Target, the RNA polymerase subunit Rpo11 from Methanococcus maripaludis: MNYVNILEKSKNFIELELVNDDHSLSNLIKEVLLSKKGVILASYGVEHPVLDPDTGRYISNPRIMLKTDAKTDAEKVLKEALKDIVDLCNKTLKEL

Starting nanobody: EVQLVESGGGLVQTGDSLRLSCAASGSNFHILVAAWFRQAPGKQRELVARVFINGTREYADFAKVRFTISRDTAKQTVYLQMSSLRPEDTAVYYCAVATPNGKYWGQGTQVTVSS

The site on Rpo11 is mostly helical, with S24, L25, N27, L28 and E31 on one stretch and L88, C89, T92, L93 and E95 on another. The loop residues N2, D22 and L96 complete it. Numbering runs sequentially along each chain, with no antibody scheme.

Every structure and binding effect here is a computed prediction and may be mistaken. Each step mutates the working design, the best nanobody so far.

## Step 1: position 55

Problem: How does G55S, in CDR2, compare with the working design?

Solution: It is predicted to bind about as well. Glycine makes no consistent contact with the target, and serine only grazes the target's N2. A small polar group at the rim seems to add little, so G55 stays.

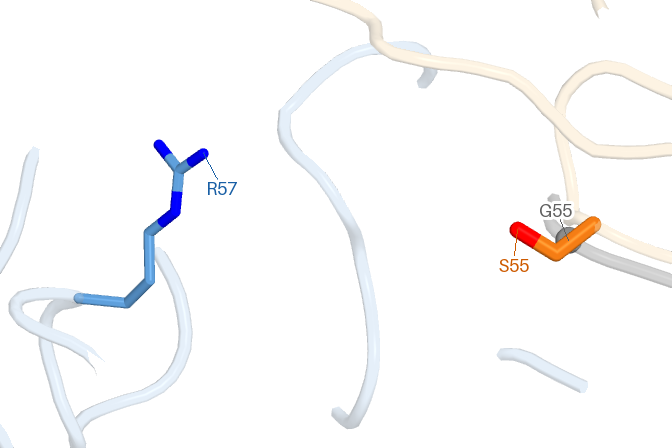
G55S near the target's R57, with the old side chain gray, the new one orange and target residues blue. Here and below, any dashes link polar atoms that lie close in one sampled model; only those that persist from model to model count as bonds in the text.

## Step 2: position 54

Problem: Would switching to N54R, also in CDR2, improve our binder?

Solution: No, it is predicted to be a lateral move. Asparagine brushes the target's L25, while the longer arginine rests against the target's Y3. Arginine often sits well on aromatic rings, but this trade brings no clear gain, and N54 stays.

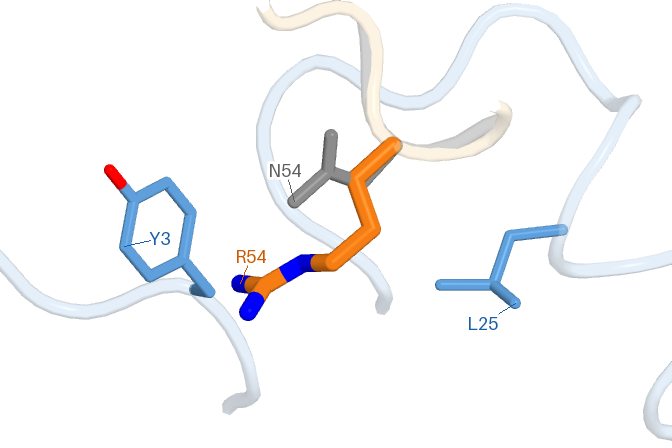
N54R with the target's Y3 and L25.

## Step 3: position 32

Problem: What does L32K, in CDR1, do to binding?

Solution: The predicted effect is strongly negative. Leucine nestles against the target's L88 and T92, whereas the lysine variant has no reliable binding arrangement. Burying a charge on this largely nonpolar surface would be costly, which may explain the drop. L32 stays.

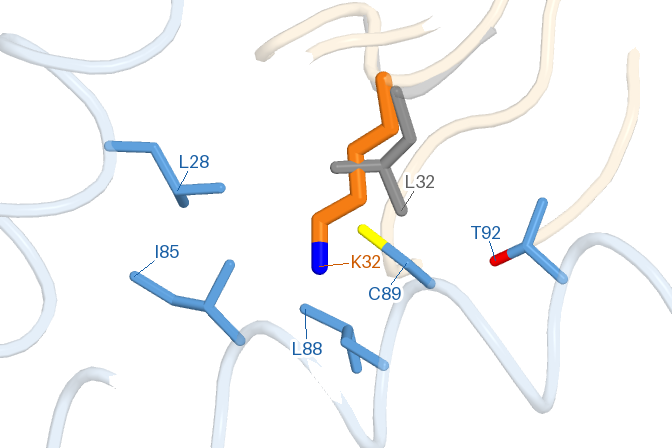
L32K laid onto the earlier design's pose, with the target's L28, L88, C89 and T92.

## Step 4: positions 32 and 53

Problem: How does L32V in CDR1, paired with I53L in CDR2, measure up?

Solution: It is expected to fall far short, and the variant cannot be placed with confidence. In the working design, L32 meets the target's L88 and T92, and I53 covers its S24, L25 and L28. Both replacements are hydrophobic, but valine is shorter and leucine branches differently from isoleucine. Shape may therefore matter, though either mutation could be responsible. Neither is kept.

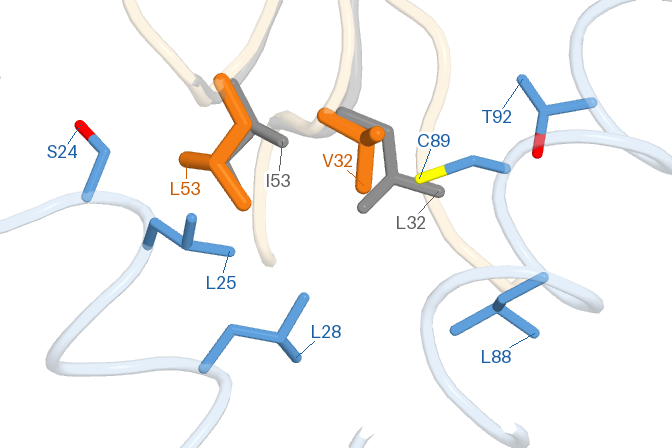
L32V and I53L laid onto the earlier design's pose, with the target's S24, L25, L28, L88 and T92.

## Step 5: positions 30 and 103

Problem: Would H30W in CDR1 with K103G in CDR3 be an upgrade?

Solution: No, the prediction is a major setback, with no dependable pose. H30 lies against the target's N27, L28 and E31, and K103 hydrogen bonds to the backbone of its E95. Tryptophan may crowd the first spot, while glycine leaves no side chain at the second. Both are dropped.

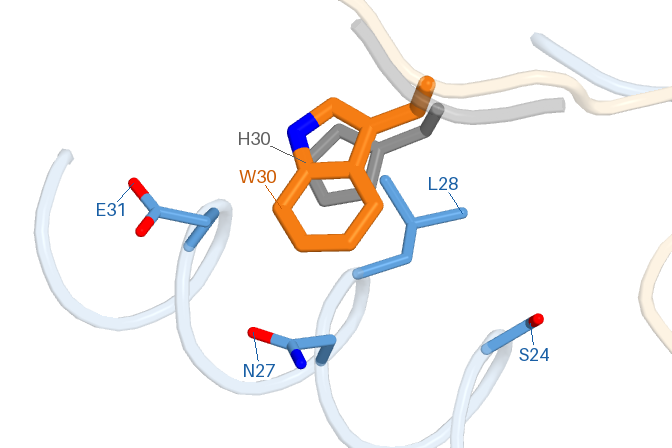
H30W with the target's S24, N27, L28 and E31.

## Step 6: positions 52 and 55

Problem: What is the impact of F52P and G55L, both in CDR2?

Solution: Negative, most likely, and the modelled placement becomes uncertain. F52 leans on the target's L93, while G55 has no regular partner. Proline restricts the backbone and leucine removes glycine's freedom, so either could distort the loop. The working design stands.

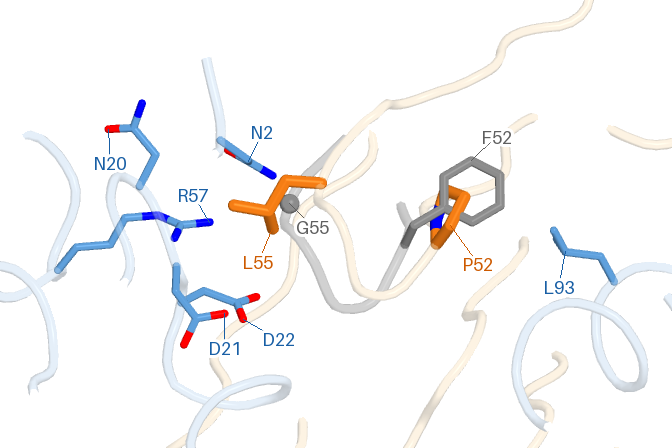
F52P and G55L with target residues including N2, D22, R57 and L93.

## Step 7: positions 52 and 53

Problem: How does the CDR2 pair F52T and I53V compare?

Solution: It is predicted to underperform. T52 still meets the target's L93, and V53 still meets its S24, L25 and L28. The binder's V33 and R50 also reach L93, while its L32 loses the target's T92. Smaller side chains may cover these leucines less snugly, but the contacts do not settle the cause. We keep neither.

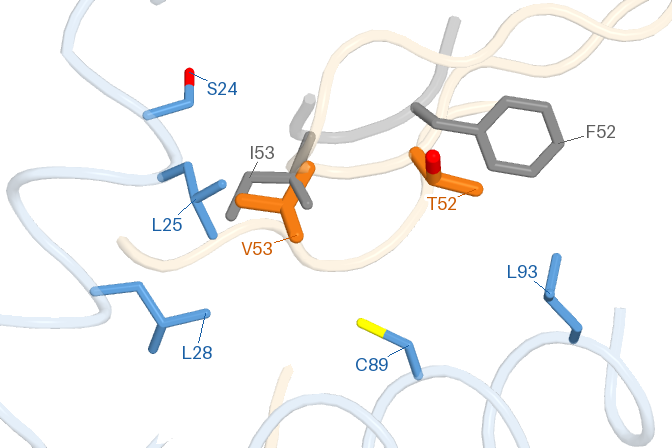
F52T and I53V with the target's S24, L25, L28, C89 and L93.

## Step 8: positions 30 and 103

Problem: Would H30E with K103Y give us a better binder?

Solution: No, predicted binding is much worse, and no convincing pose emerges. Glutamate would put a negative charge where histidine touches the target's acidic E31. Tyrosine would put a bulky ring where lysine bonds to the backbone of the target's E95. Either could hurt, and both are discarded.

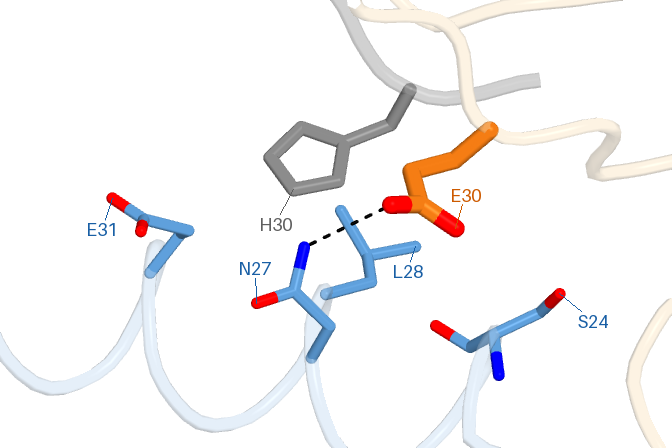
H30E with the target's S24, N27, L28 and E31.

## Step 9: positions 54 and 103

Problem: How do N54A and K103T together affect binding?

Solution: The predicted effect is positive. Position 54 trades its glancing contact with the target's L25 for a hydrogen bond from its backbone to the target's N2. T103 hydrogen bonds to the target's E95, as lysine did, and also sits against the target's L96. The binder's A96 and W105 now meet that leucine too.

Threonine offers both a hydroxyl and a methyl group, which plausibly suits an acid beside a leucine. The credit cannot be divided, and both mutations enter the working design.

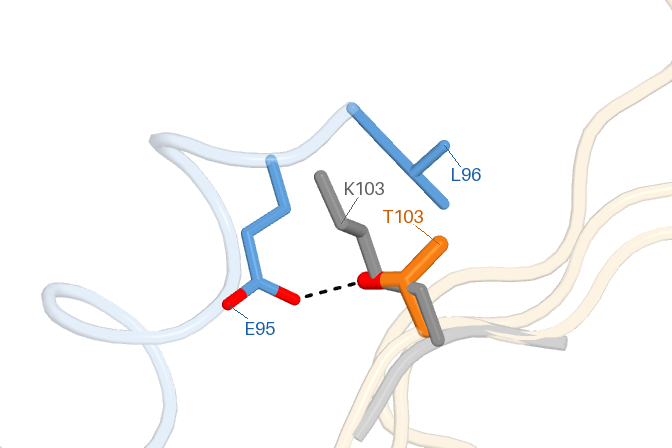
K103T with the target's E95 and L96.

## Step 10: positions 28 and 98

Problem: How does N28S in CDR1, with A98G in CDR3, fare against the updated design?

Solution: It is expected to do better. The binder's position 28 has no lasting target contact either way. A98 presses on the target's T92 and L96, which glycine only skims, and the binder's V33 takes over from L32 in contacting T92. Losing a methyl group may let the surfaces settle together, although N28S could contribute indirectly. Both are carried forward.

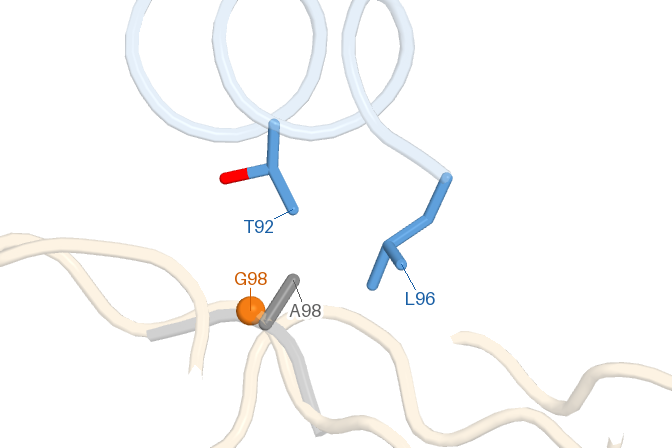
A98G with the target's T92 and L96.

## Step 11: positions 98 and 100

Problem: Would G98L and P100W, both in CDR3, improve the working design?

Solution: No, they are predicted to set it far back, leaving no trustworthy pose. G98 lies lightly against the target's T92 and L96, and P100 rests on its L88. Both replacements add considerable bulk, perhaps more than fits along this helix. Neither stays.

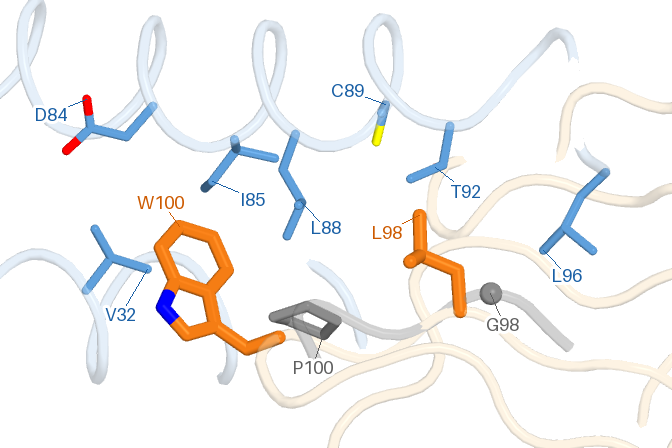
G98L and P100W with target residues including L88, T92 and L96.

## Step 12: positions 98 and 103

Problem: What is the effect of G98L combined with T103R?

Solution: Strongly negative, most likely, and the modelled pose is unresolved. Arginine could in principle pair with the target's E95, but it replaces a compact threonine that engages both E95 and L96. G98L appears in two large losses, which suggests little room near the target's T92, though it is never tested alone. Both are set aside.

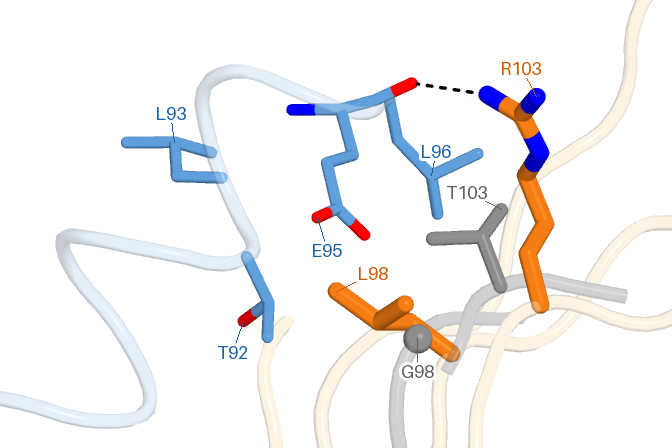
G98L and T103R with the target's T92, L93, E95 and L96.

## Step 13: position 100

Problem: How does P100F alone compare with the working design?

Solution: It is predicted to bind less well. Phenylalanine keeps proline's contact with the target's L88 and also reaches its L28, so the contacts do not explain the decline. One possibility is that proline's rigid ring holds CDR3 in a useful shape. P100 stays.

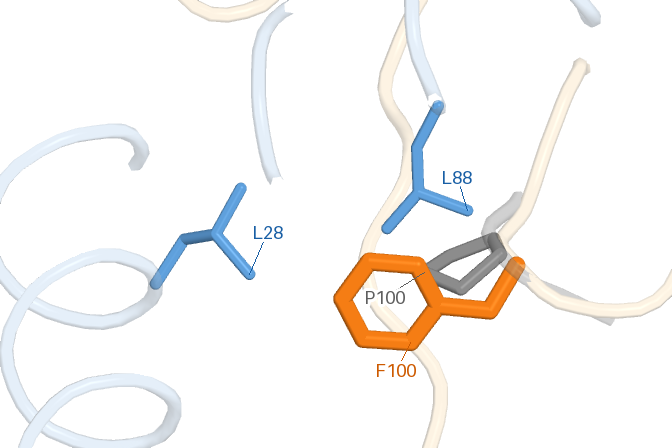
P100F with the target's L28 and L88.

## Step 14: position 32

Problem: Would L32Y be an improvement?

Solution: No, the predicted setback is large. Leucine now sits on the target's L88 and C89, and tyrosine keeps both while adding its L28. Elsewhere, though, the binder's V33 loses T92, its P100 loses L88, and its A54 loses the hydrogen bond to N2. The larger ring seems to prop the surfaces apart, so L32 remains.

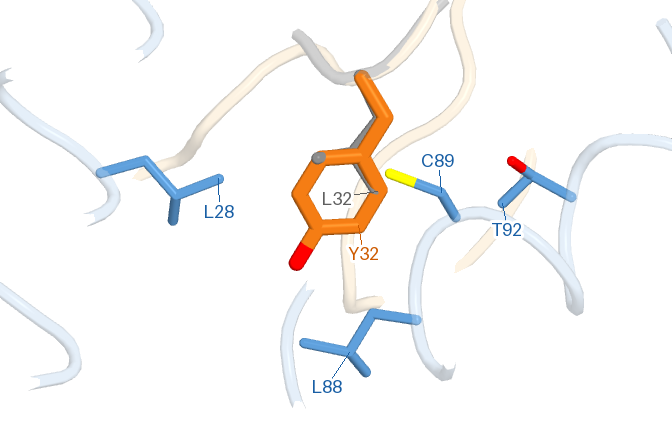
L32Y with the target's L28, L88, C89 and T92.

## Step 15: position 53

Problem: What does I53G do to binding?

Solution: It is expected to do severe harm, and no credible pose remains. Isoleucine covers the target's S24, L25 and L28, and glycine has no side chain to fill that space. This single mutation suggests that I53 is a hydrophobic anchor, and it stays.

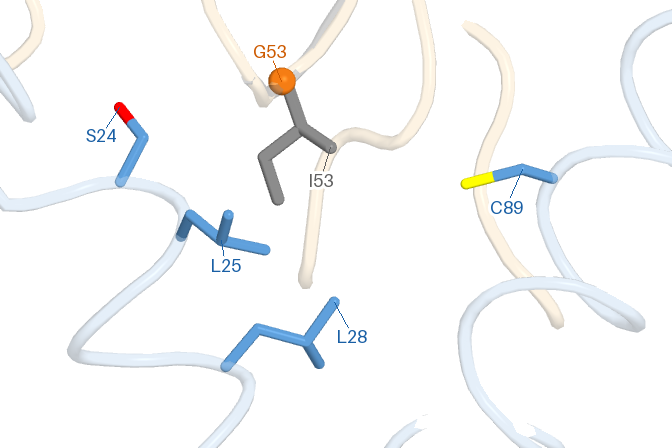
I53G laid onto the earlier design's pose, with the target's S24, L25, L28 and C89.

## Step 16: position 52

Problem: How does F52L measure up?

Solution: It is predicted to outperform the working design. Leucine preserves phenylalanine's contact with the target's L93, and the binder's V33 now joins in. Leucine may be large enough to cover L93 yet compact enough to admit a neighbor. F52L is carried forward.

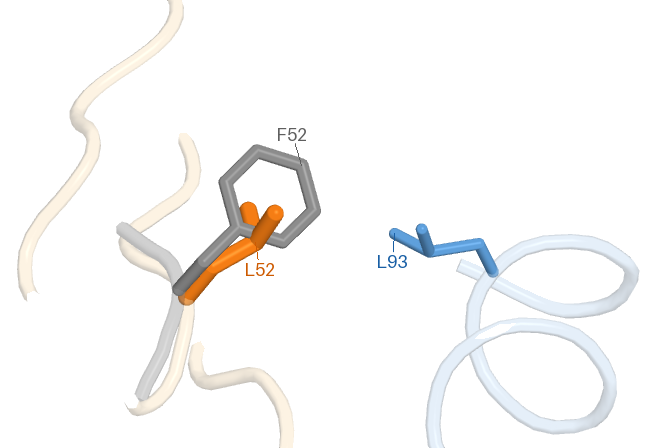
F52L with the target's L93.

## Step 17: positions 96 and 100

Problem: Would A96T and P100G, both in CDR3, make a better binder?

Solution: No, they are a predicted setback. The binder's T96 touches the target's L96, as alanine did, while G100 trades packing on L88 for a hydrogen bond from its backbone to T92. The binder's F37 and R50 lose their hold on L96, and its L52 loses L93. A looser loop or the larger threonine could be shifting the fit. Neither is kept.

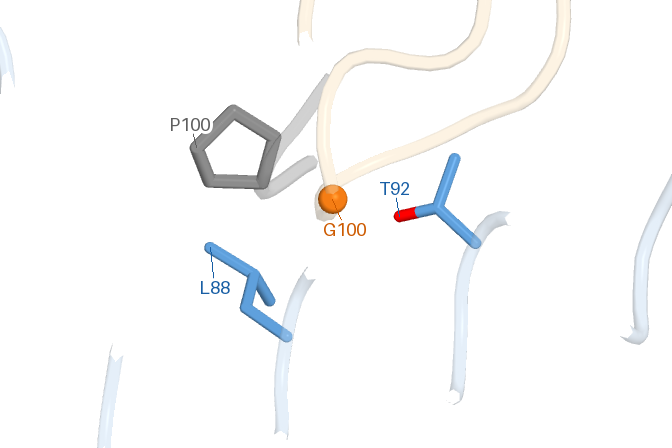
P100G with the target's L88 and T92.

## What Rpo11 wants

The best design overall comes from step 16 and carries N28S, F52L, N54A, A98G and K103T. It is predicted to bind far better than the starting nanobody, with a confidently modelled interface.

Final nanobody: EVQLVESGGGLVQTGDSLRLSCAASGSSFHILVAAWFRQAPGKQRELVARVLIAGTREYADFAKVRFTISRDTAKQTVYLQMSSLRPEDTAVYYCAVGTPNGTYWGQGTQVTVSS

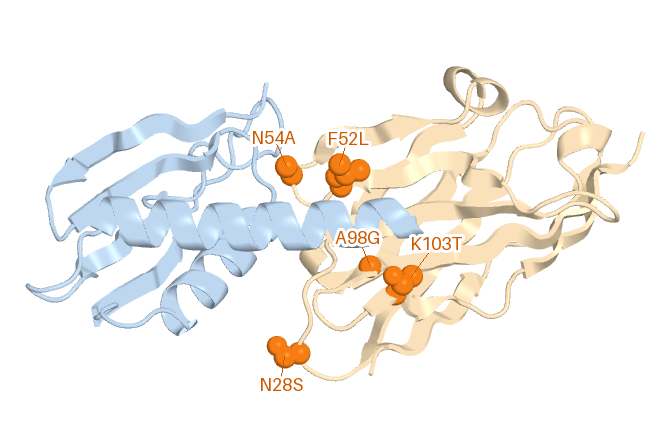
The whole final complex, with the target pale blue, the binder pale orange and side chains that differ from the start as orange spheres.

The predictions favor medium-sized aliphatic side chains on the target's hydrophobic patches. The binder's L32 meets L88 and C89, its I53 meets S24, L25 and L28, and its L52 and V33 share L93. Its F37, A96, T103 and W105 help enclose the target's L96. In CDR3, the favored combination is glycine at 98, proline at 100 and threonine at 103, though 98 and 103 only ever change alongside other positions.

Polar contacts complete the modelled interface. The binder's H30 hydrogen bonds to E31, T103 to E95, the A54 backbone to N2, and R50 to the backbone of the target's L96. In the framework, R71 forms a salt bridge with the target's D22, and T73 bonds to D22 and S24, although neither is varied here.

The predictions argue against lysine or tyrosine at binder position 32, glycine at 53 and an aromatic ring at 100. More tentatively, they disfavor leucine at 98 and tryptophan or glutamate at 30. On this target, a close fit appears to count for more than a side chain that reaches extra residues.